# Designing a nanobody against the Ribonuclease 3 DRBM domain

The target was the DRBM domain of Ribonuclease 3 from Carboxydothermus hydrogenoformans.

Target sequence: DEKTTLQELLQKEKNNVLRYEILLEEGPPHQKIFTAGVIINDKLIATGRGKSKKEAEQEAAKKALELLKN

Starting nanobody, numbered sequentially along the chain: EVQLVESGGGLVQAGGSLRLSCAASGFTVSIKIMYWYRQAPGKEREWVAAITSDGRAYYADSVKGRFTISRDNSKNTVYLQMNSLKPEDTAVYYCNVAIFTGGGDLVDYWGQGTQVTVSS

This is the structural model for those sequences.
């Protein structure tokens, strides 16, 4: 679970504040695509898209985890 | 090492246009969220625009519709096209990225900035 993994990694850092935000909703009501952002210390770090808010947030967390590996 | 170098600033009359460039090295711009900020004399640095890894662009309300952020991945460069410039846009413009370092620290890197002066 990418969101849980990201939270655990950031818990090792003092003063990191992790939150998610839905940045955009696109498409008709029955086929919406959501864009979520991972925000750390008030800075947008990664985004992800999905067919639900949960999926979009998980994709954004996956992107943030990939950035940590680099 | 991580470096950001802005260019393209100058003196322009109100209503004019300028295109800023930010050449990046030490990382790949296409996988990061890249930012433009600006700082006018006597004011705090403020966010202007961002481009995400998937290419979506976001703007502060004060520049929406007039500025366009873009990138050229083959040149590892980010641009800010500034149209319909106003005296209020006068500032030093900075390119910015935040990168995770060892131990999970998130570190901001800034260029030295490029001056944009808009005369009436």
């Amino acid at each position: 679970d990418e969101k849980t993994t990201l939270q655990e990694l950031l818990q090792k850092e003092k003063n990191n504040v992790l939150r998610y935000e839905i940045l955009l909703e696109e498409g008709p009501p029955h086929q919406k695509i959501f864009t979520a952002g991972v925000i750390i210390n008030d800075k947008l770090i990664a985004t992800g898209r999905g067919k639900s808010k949960k999926e979009a947030e998980q994709e954004a967390a996956k992107k943030a985890l990939e950035l940590l590996k680099n | 090492e991580v470096q950001l170098v802005e260019s393209g600033g100058g003196l322009v009359q109100a209503g004019g246009s300028l295109r800023l460039s930010c050449a990046a090295s030490g990382f790949t711009v296409s996988i990061k969220i890249m930012y433009w900020y600006r700082q006018a004399p006597g004011k705090e640095r403020e966010w202007v625009a961002a481009i995400t890894s998937d290419g979506r662009a976001y703007y502060a309300d004060s520049v929406k519709g007039r500025f366009t952020i873009s990138r050229d991945n083959s040149k590892n460069t980010v641009y800010l096209q500034m149209n319909s410039l106003k005296p209020e846009d006068t500032a030093v413009y900075y390119c910015n990225v935040a990168i995770f370092t060892g131990g999970g620290d998130l570190v901001d890197y800034w260029g030295q900035g490029t001056q944009v002066t808009v005369s009436s």

Nothing here was measured: every structure and every effect on binding is a computed prediction.

## 1. G104A

The first parent sequence, meaning the best design so far, was the starting nanobody. Its CDR3 residue G104, which only grazed target E13, N16 and L68, became alanine. As a result of G104A, predicted affinity increased, and the mutation was kept.

A104 rested against target L10, and its backbone hydrogen-bonded to target N16. The added methyl group probably supplied hydrophobic contact while restricting a flexible loop.

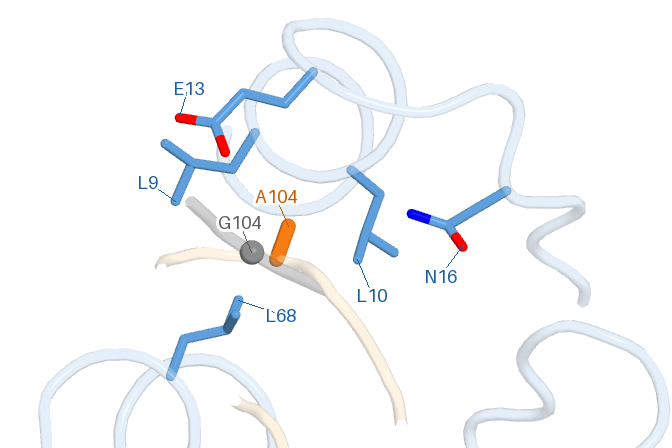
G104A with target L10, E13 and N16, showing the old side chain in gray, the new one in orange and target residues in blue. Each close-up shows one of several predicted models, with close polar atoms joined by dashes; some don't hold up in repeat predictions, and the text doesn't count them.

## 2. F100L

F100 in CDR3 lay against a hydrophobic patch formed by target L10, I40, I45, L67 and L68. With F100L, the binder's modelled hold on the target loosened, so F100 stayed.

Leucine retained contact only with target L68. Although hydrophobic, it seemed too small to span the patch as the ring had.

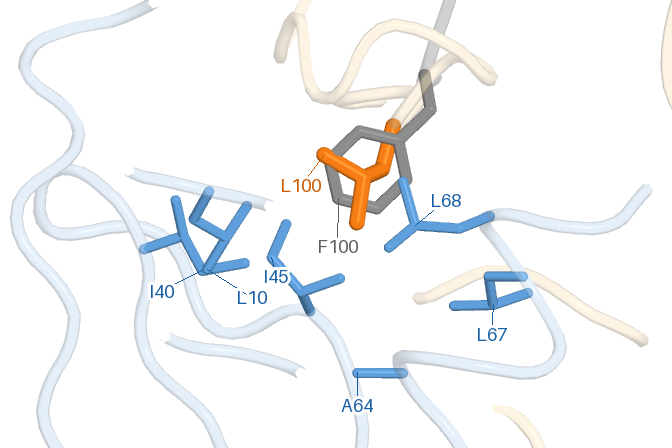
F100L with target L10, I40, I45, L67 and L68.

## 3. A98E

A98 in CDR3, which sat against target K43, became glutamate. The A98E mutant was predicted to bind far more weakly than the parent sequence and was dropped.

It could not be placed reliably on the target. An acid near a lysine might have formed a salt bridge, but the larger, charged side chain may have lacked room or access to water.

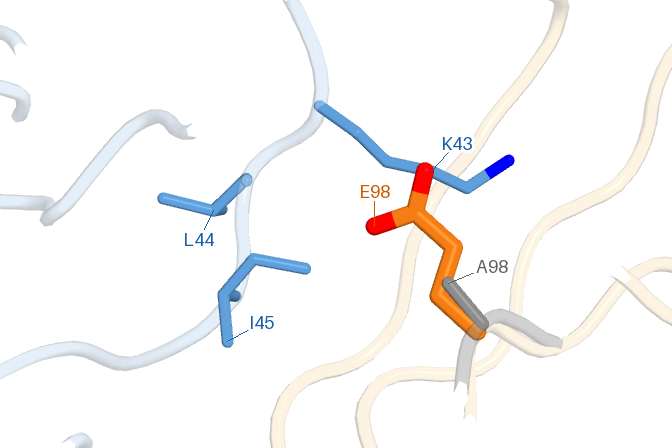
A98E overlaid on the parent's pose, with target K43, L44 and I45.

## 4. F100M and A104I

Two CDR3 residues changed together: F100, on the target's hydrophobic patch, and A104, which touched target L10 and N16. With F100M and A104I, the binder was expected to hold the target much less firmly, and neither was kept.

No dependable binding mode emerged. Losing the ring, crowding position 104, or both could have been responsible.

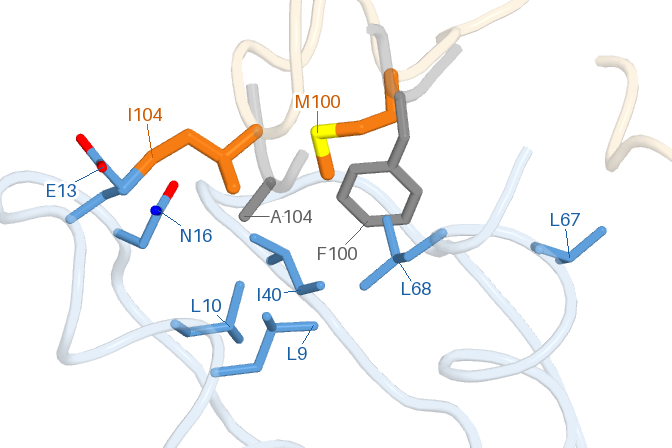
F100M and A104I with target L10, E13, N16, I40, L67 and L68.

## 5. Y35M

Y35 in CDR1 leaned on target K43 and hydrogen-bonded to the backbone of target L44. Put simply, Y35M was predicted to make this binder stick far less tightly, and Y35 remained.

The mutant's position on the target was uncertain. Flexible methionine was probably a poor substitute for a flat ring against the lysine's hydrocarbon stem.

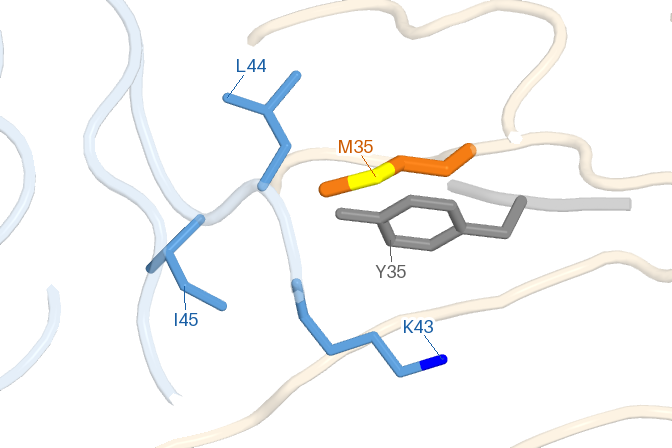
Y35M with target K43, L44 and I45.

## 6. F100H and D105S

In CDR3, histidine replaced F100 on the hydrophobic patch, and serine replaced D105, which only brushed target K14. By prediction, this mutant bound the target much worse, and it was discarded.

The complex was too uncertain for contacts to be read. Polar histidine plausibly suited the leucines and isoleucines poorly, but neither mutation was tested alone.

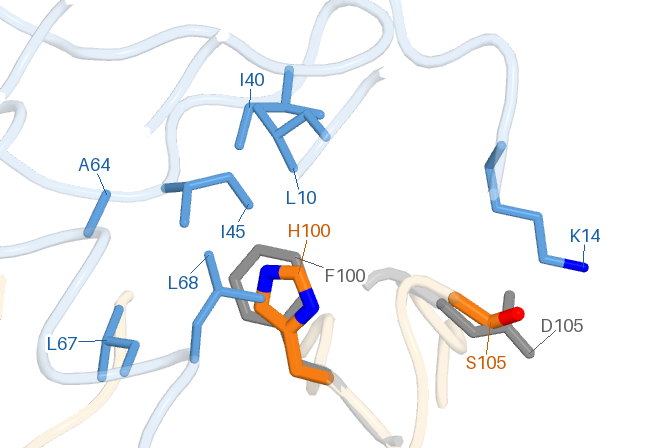
F100H and D105S overlaid on the parent's pose, with target L10, K14, I40, I45, L67 and L68.

## 7. R56Q

R56 in CDR2 formed a salt bridge with target E26 but also lay near the like charge of target R49. After R56Q, computed affinity held about level, and the parent sequence kept R56.

Q56 made only glancing contact with target L24. Removing the charge may have cancelled an attraction and a repulsion together, or the bridge may have contributed little.

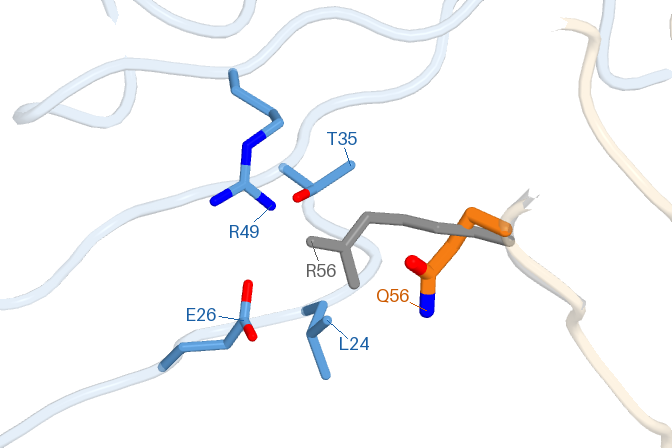
R56Q with target L24, E26 and R49.

## 8. F100Y

This mutation added a hydroxyl to the binder's F100 ring, which lay among the target's leucines and isoleucines. With F100Y, the predicted hold on the target loosened sharply, so phenylalanine stayed.

No trustworthy arrangement of the complex was found. A likely explanation was that the nonpolar patch offered the hydroxyl neither space nor a hydrogen-bond partner.

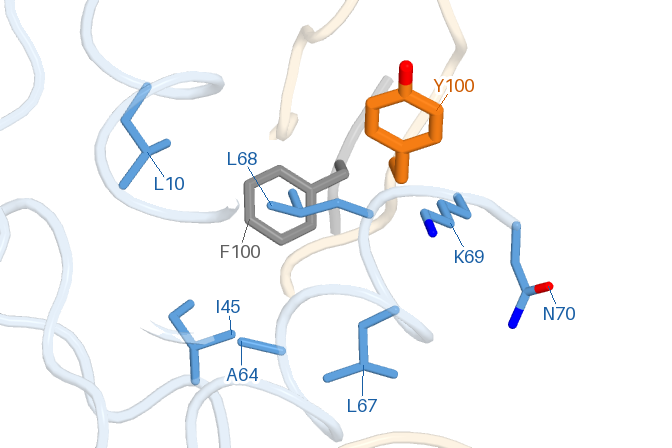
F100Y with target L10, I45, A64, L67 and L68.

## 9. D105N and D108E

In CDR3, D105 lightly touched target K14, and D108 formed a salt bridge with target K43. The mutant carrying D105N and D108E was expected to show stronger binding than the parent sequence, and both mutations were carried forward.

N105 grazed target E13, while E108 kept the salt bridge and also lay against target K43. Glutamate's extra reach may have helped, as may removing a negative charge near target E13; the two effects could not be separated.

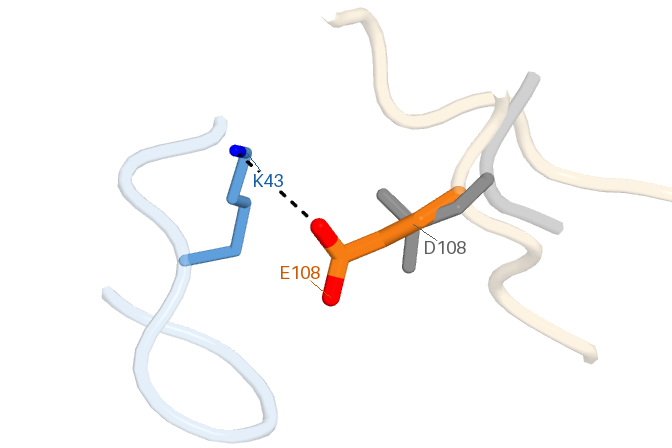
D108E with target K43.

## 10. Y35F

This mutation removed the hydroxyl from binder Y35, which contacted target K43 and hydrogen-bonded to the target's L44 backbone. With Y35F, the modelled binder held the target more firmly, and it became the parent sequence.

F35 lost the hydrogen bond but nestled against both target residues. The ring was apparently what mattered, and the hydrogen bond may not have repaid the cost of stripping water from the hydroxyl.

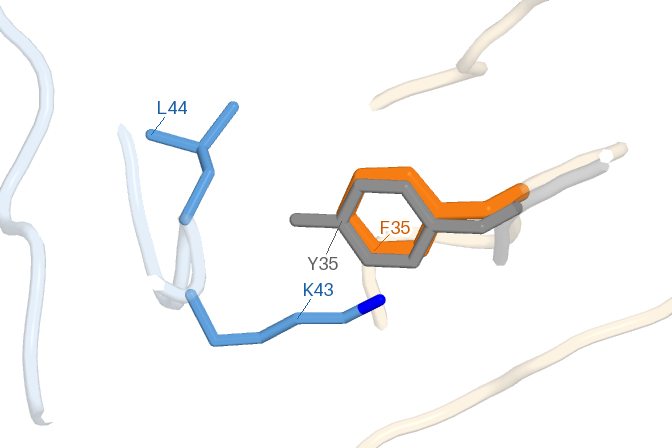
Y35F with target K43 and L44.

## 11. Y58W

Y58 in CDR2 only just reached target L23 and T35. Put simply, Y58W made the binder stick more tightly in the prediction, and it was kept.

W58 lay against target L23, L24 and T35. The broader indole ring probably covered strand surface that tyrosine had merely skimmed.

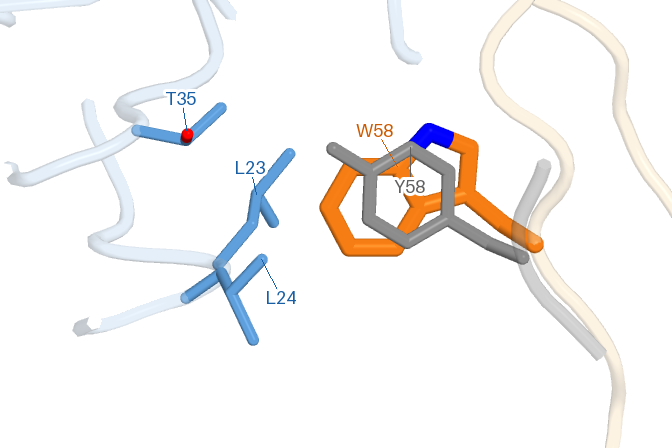
Y58W with target L23, L24 and T35.

## 12. F35L

Binder F35, resting on target K43 and L44, became leucine. The F35L mutant bound far worse by prediction, so F35 stayed.

Its placement on the target was unreliable. Together with Y35M, this suggested that the position needed an aromatic ring and that hydrophobicity alone was insufficient.

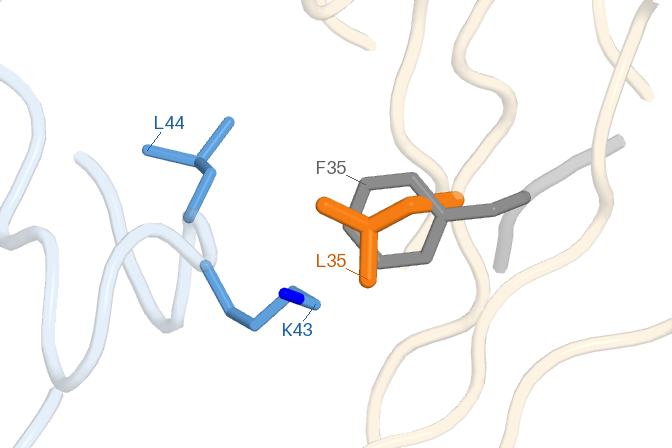
F35L with target K43 and L44.

## 13. I33T and F100L

I33 in CDR1 contacted the target strand at L44, I45 and A46, while binder F100 covered the hydrophobic patch. As a result of I33T and F100L, predicted affinity fell steeply, and both were dropped.

No binding mode was well defined. F100L alone had cost less in an earlier parent sequence, hinting that the smaller, polar threonine added to the loss, although I33T was never tested alone.

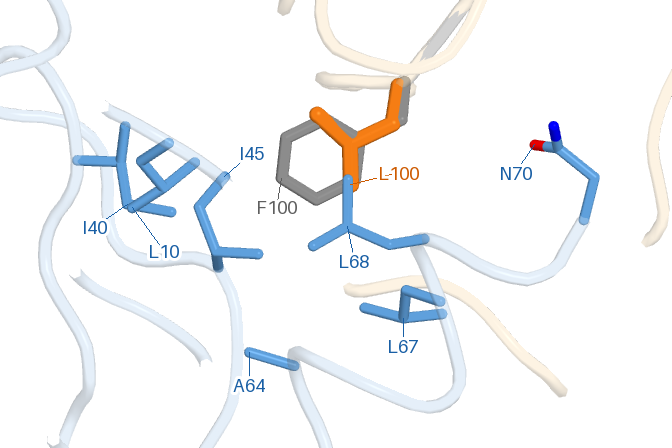
F100L from the double mutant, overlaid on the parent's pose, with target L10, I40, I45, L67 and L68.

## 14. I33F

Binder I33, lying along target L44, I45 and A46, became phenylalanine. With I33F, the computed hold on the target loosened greatly, and isoleucine remained.

The mutant could not be positioned with any certainty. A bulky ring may have kept the nanobody from settling close to the strand.

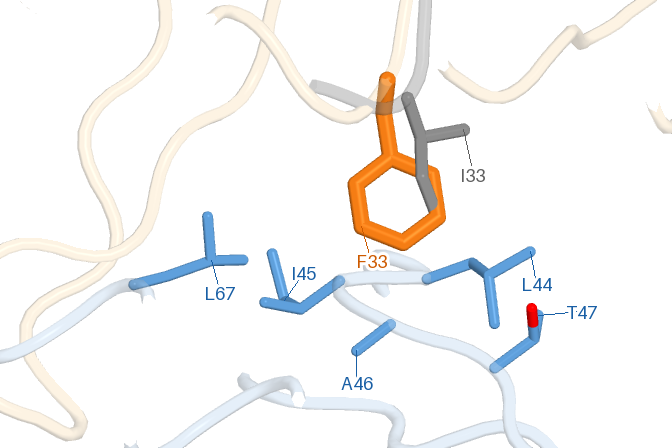
I33F overlaid on the parent's pose, with target L44, I45 and A46.

## 15. A98G

This mutation removed the methyl group of binder A98, which touched target K43. The A98G mutant was expected to bind about as well as the parent sequence, which retained alanine.

G98 made only faint contact with target K43, so the methyl apparently contributed little. Read alongside A98E, the result suggested that staying small and uncharged mattered more here.

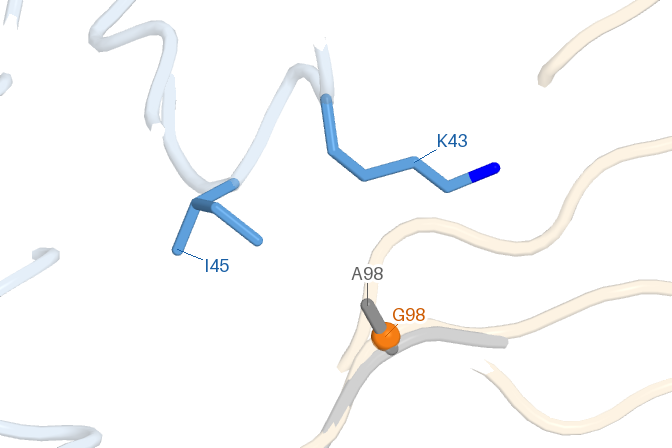
A98G with target K43 and I45.

## 16. A104G

Binder A104 by now touched target L10 and E13, with its backbone hydrogen-bonded to target N16. With the reversion A104G, the binder was predicted to hold the target less firmly, so alanine stayed.

G104 lost the hydrogen bond and only skimmed target L10, E13, N16 and L68. This mirrored the first mutant and supported the idea that alanine helped seat the loop.

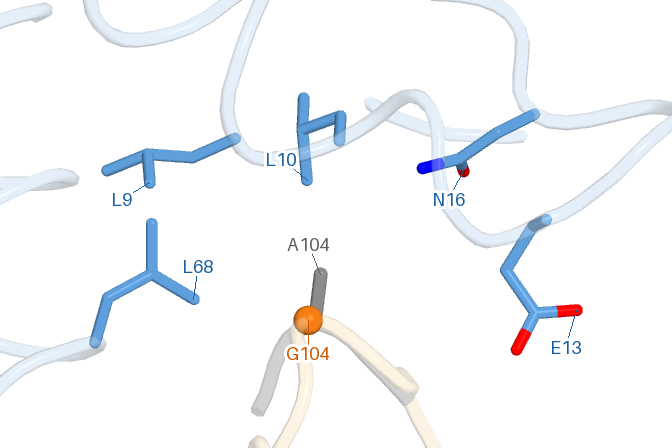
A104G with target L10, E13, N16 and L68.

## 17. F100L

F100L was tried alone in the updated parent sequence, where F100 still contacted target L10, I40, I45, L67 and L68. Put simply, it made the modelled binder stick less tightly, and it was dropped.

L100 again reached only target L68, and binder A104 also lost its contact with target E13. The ring therefore seemed to help position the neighbouring stretch of CDR3.

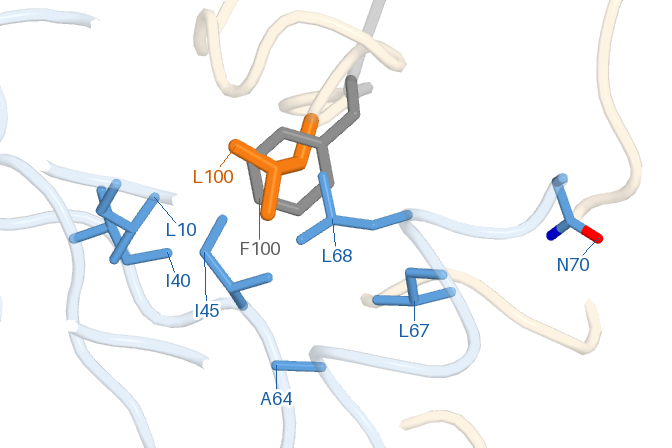
F100L with target L10, I40, I45, L67 and L68.

## 18. F100G

This mutation removed the whole side chain of binder F100 from the hydrophobic patch. The F100G mutant was computed to bind much worse and was not kept.

No reliable complex emerged. Glycine presumably left the patch uncovered and made the loop more flexible.

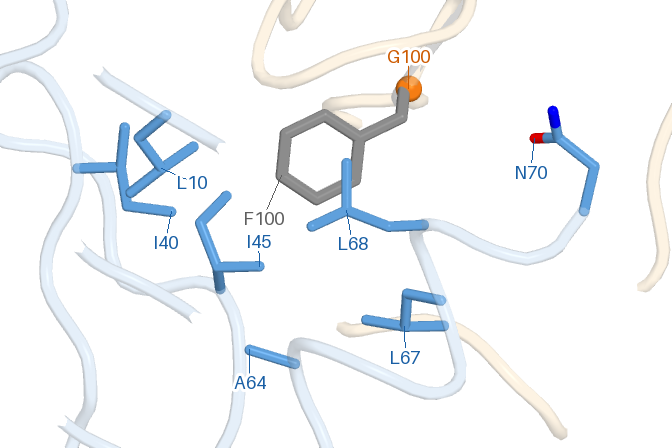
F100G overlaid on the parent's pose, with target L10, I40, I45, L67 and L68.

## The resulting design

The best design was mutant 11, carrying Y35F, Y58W, G104A, D105N and D108E. It was predicted to bind far better than the starting nanobody, and its interface was modelled with confidence.

Final sequence: EVQLVESGGGLVQAGGSLRLSCAASGFTVSIKIMFWYRQAPGKEREWVAAITSDGRAWYADSVKGRFTISRDNSKNTVYLQMNSLKPEDTAVYYCNVAIFTGGANLVEYWGQGTQVTVSS

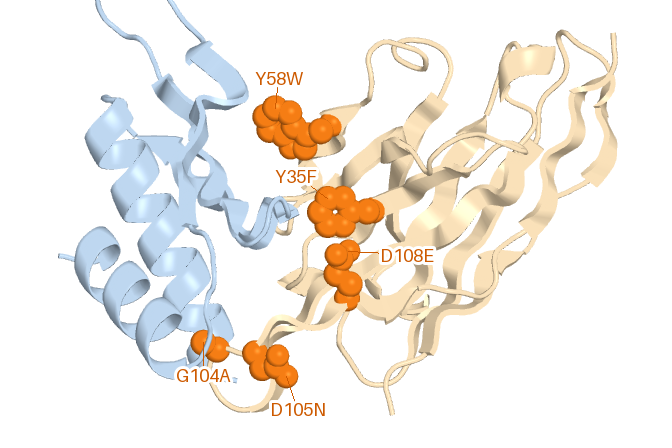
The final complex, with the target in pale blue, the binder in pale orange and side chains that differ from the start as orange spheres.

## What this target wants from a binder

The predictions favored closely fitted hydrophobic side chains. Binder F100 covered target L10, I40, I45, L67 and L68, flanked by binder L106 and K32. Binder I33 and F35 lay along the target strand from K43 to A46, with phenylalanine preferred to tyrosine at position 35. Tryptophan was favored at binder position 58, against target L23, L24 and T35, and alanine over glycine at position 104, beside target L10, E13 and N16.

The main polar anchor was target K43, which hydrogen-bonded to binder Y37 and N96, neither of them varied, and formed a salt bridge with binder E108. E108 was favored in combination with binder N105. Binder position 56 accepted arginine or glutamine, and position 98 accepted alanine or glycine.

The predictions argued against replacing binder F100, even with tyrosine, against giving up the ring at position 35, and against introducing phenylalanine at 33 or glutamate at 98. They favored keeping the shape of the hydrophobic core and adding contact where the binder had only skimmed the target.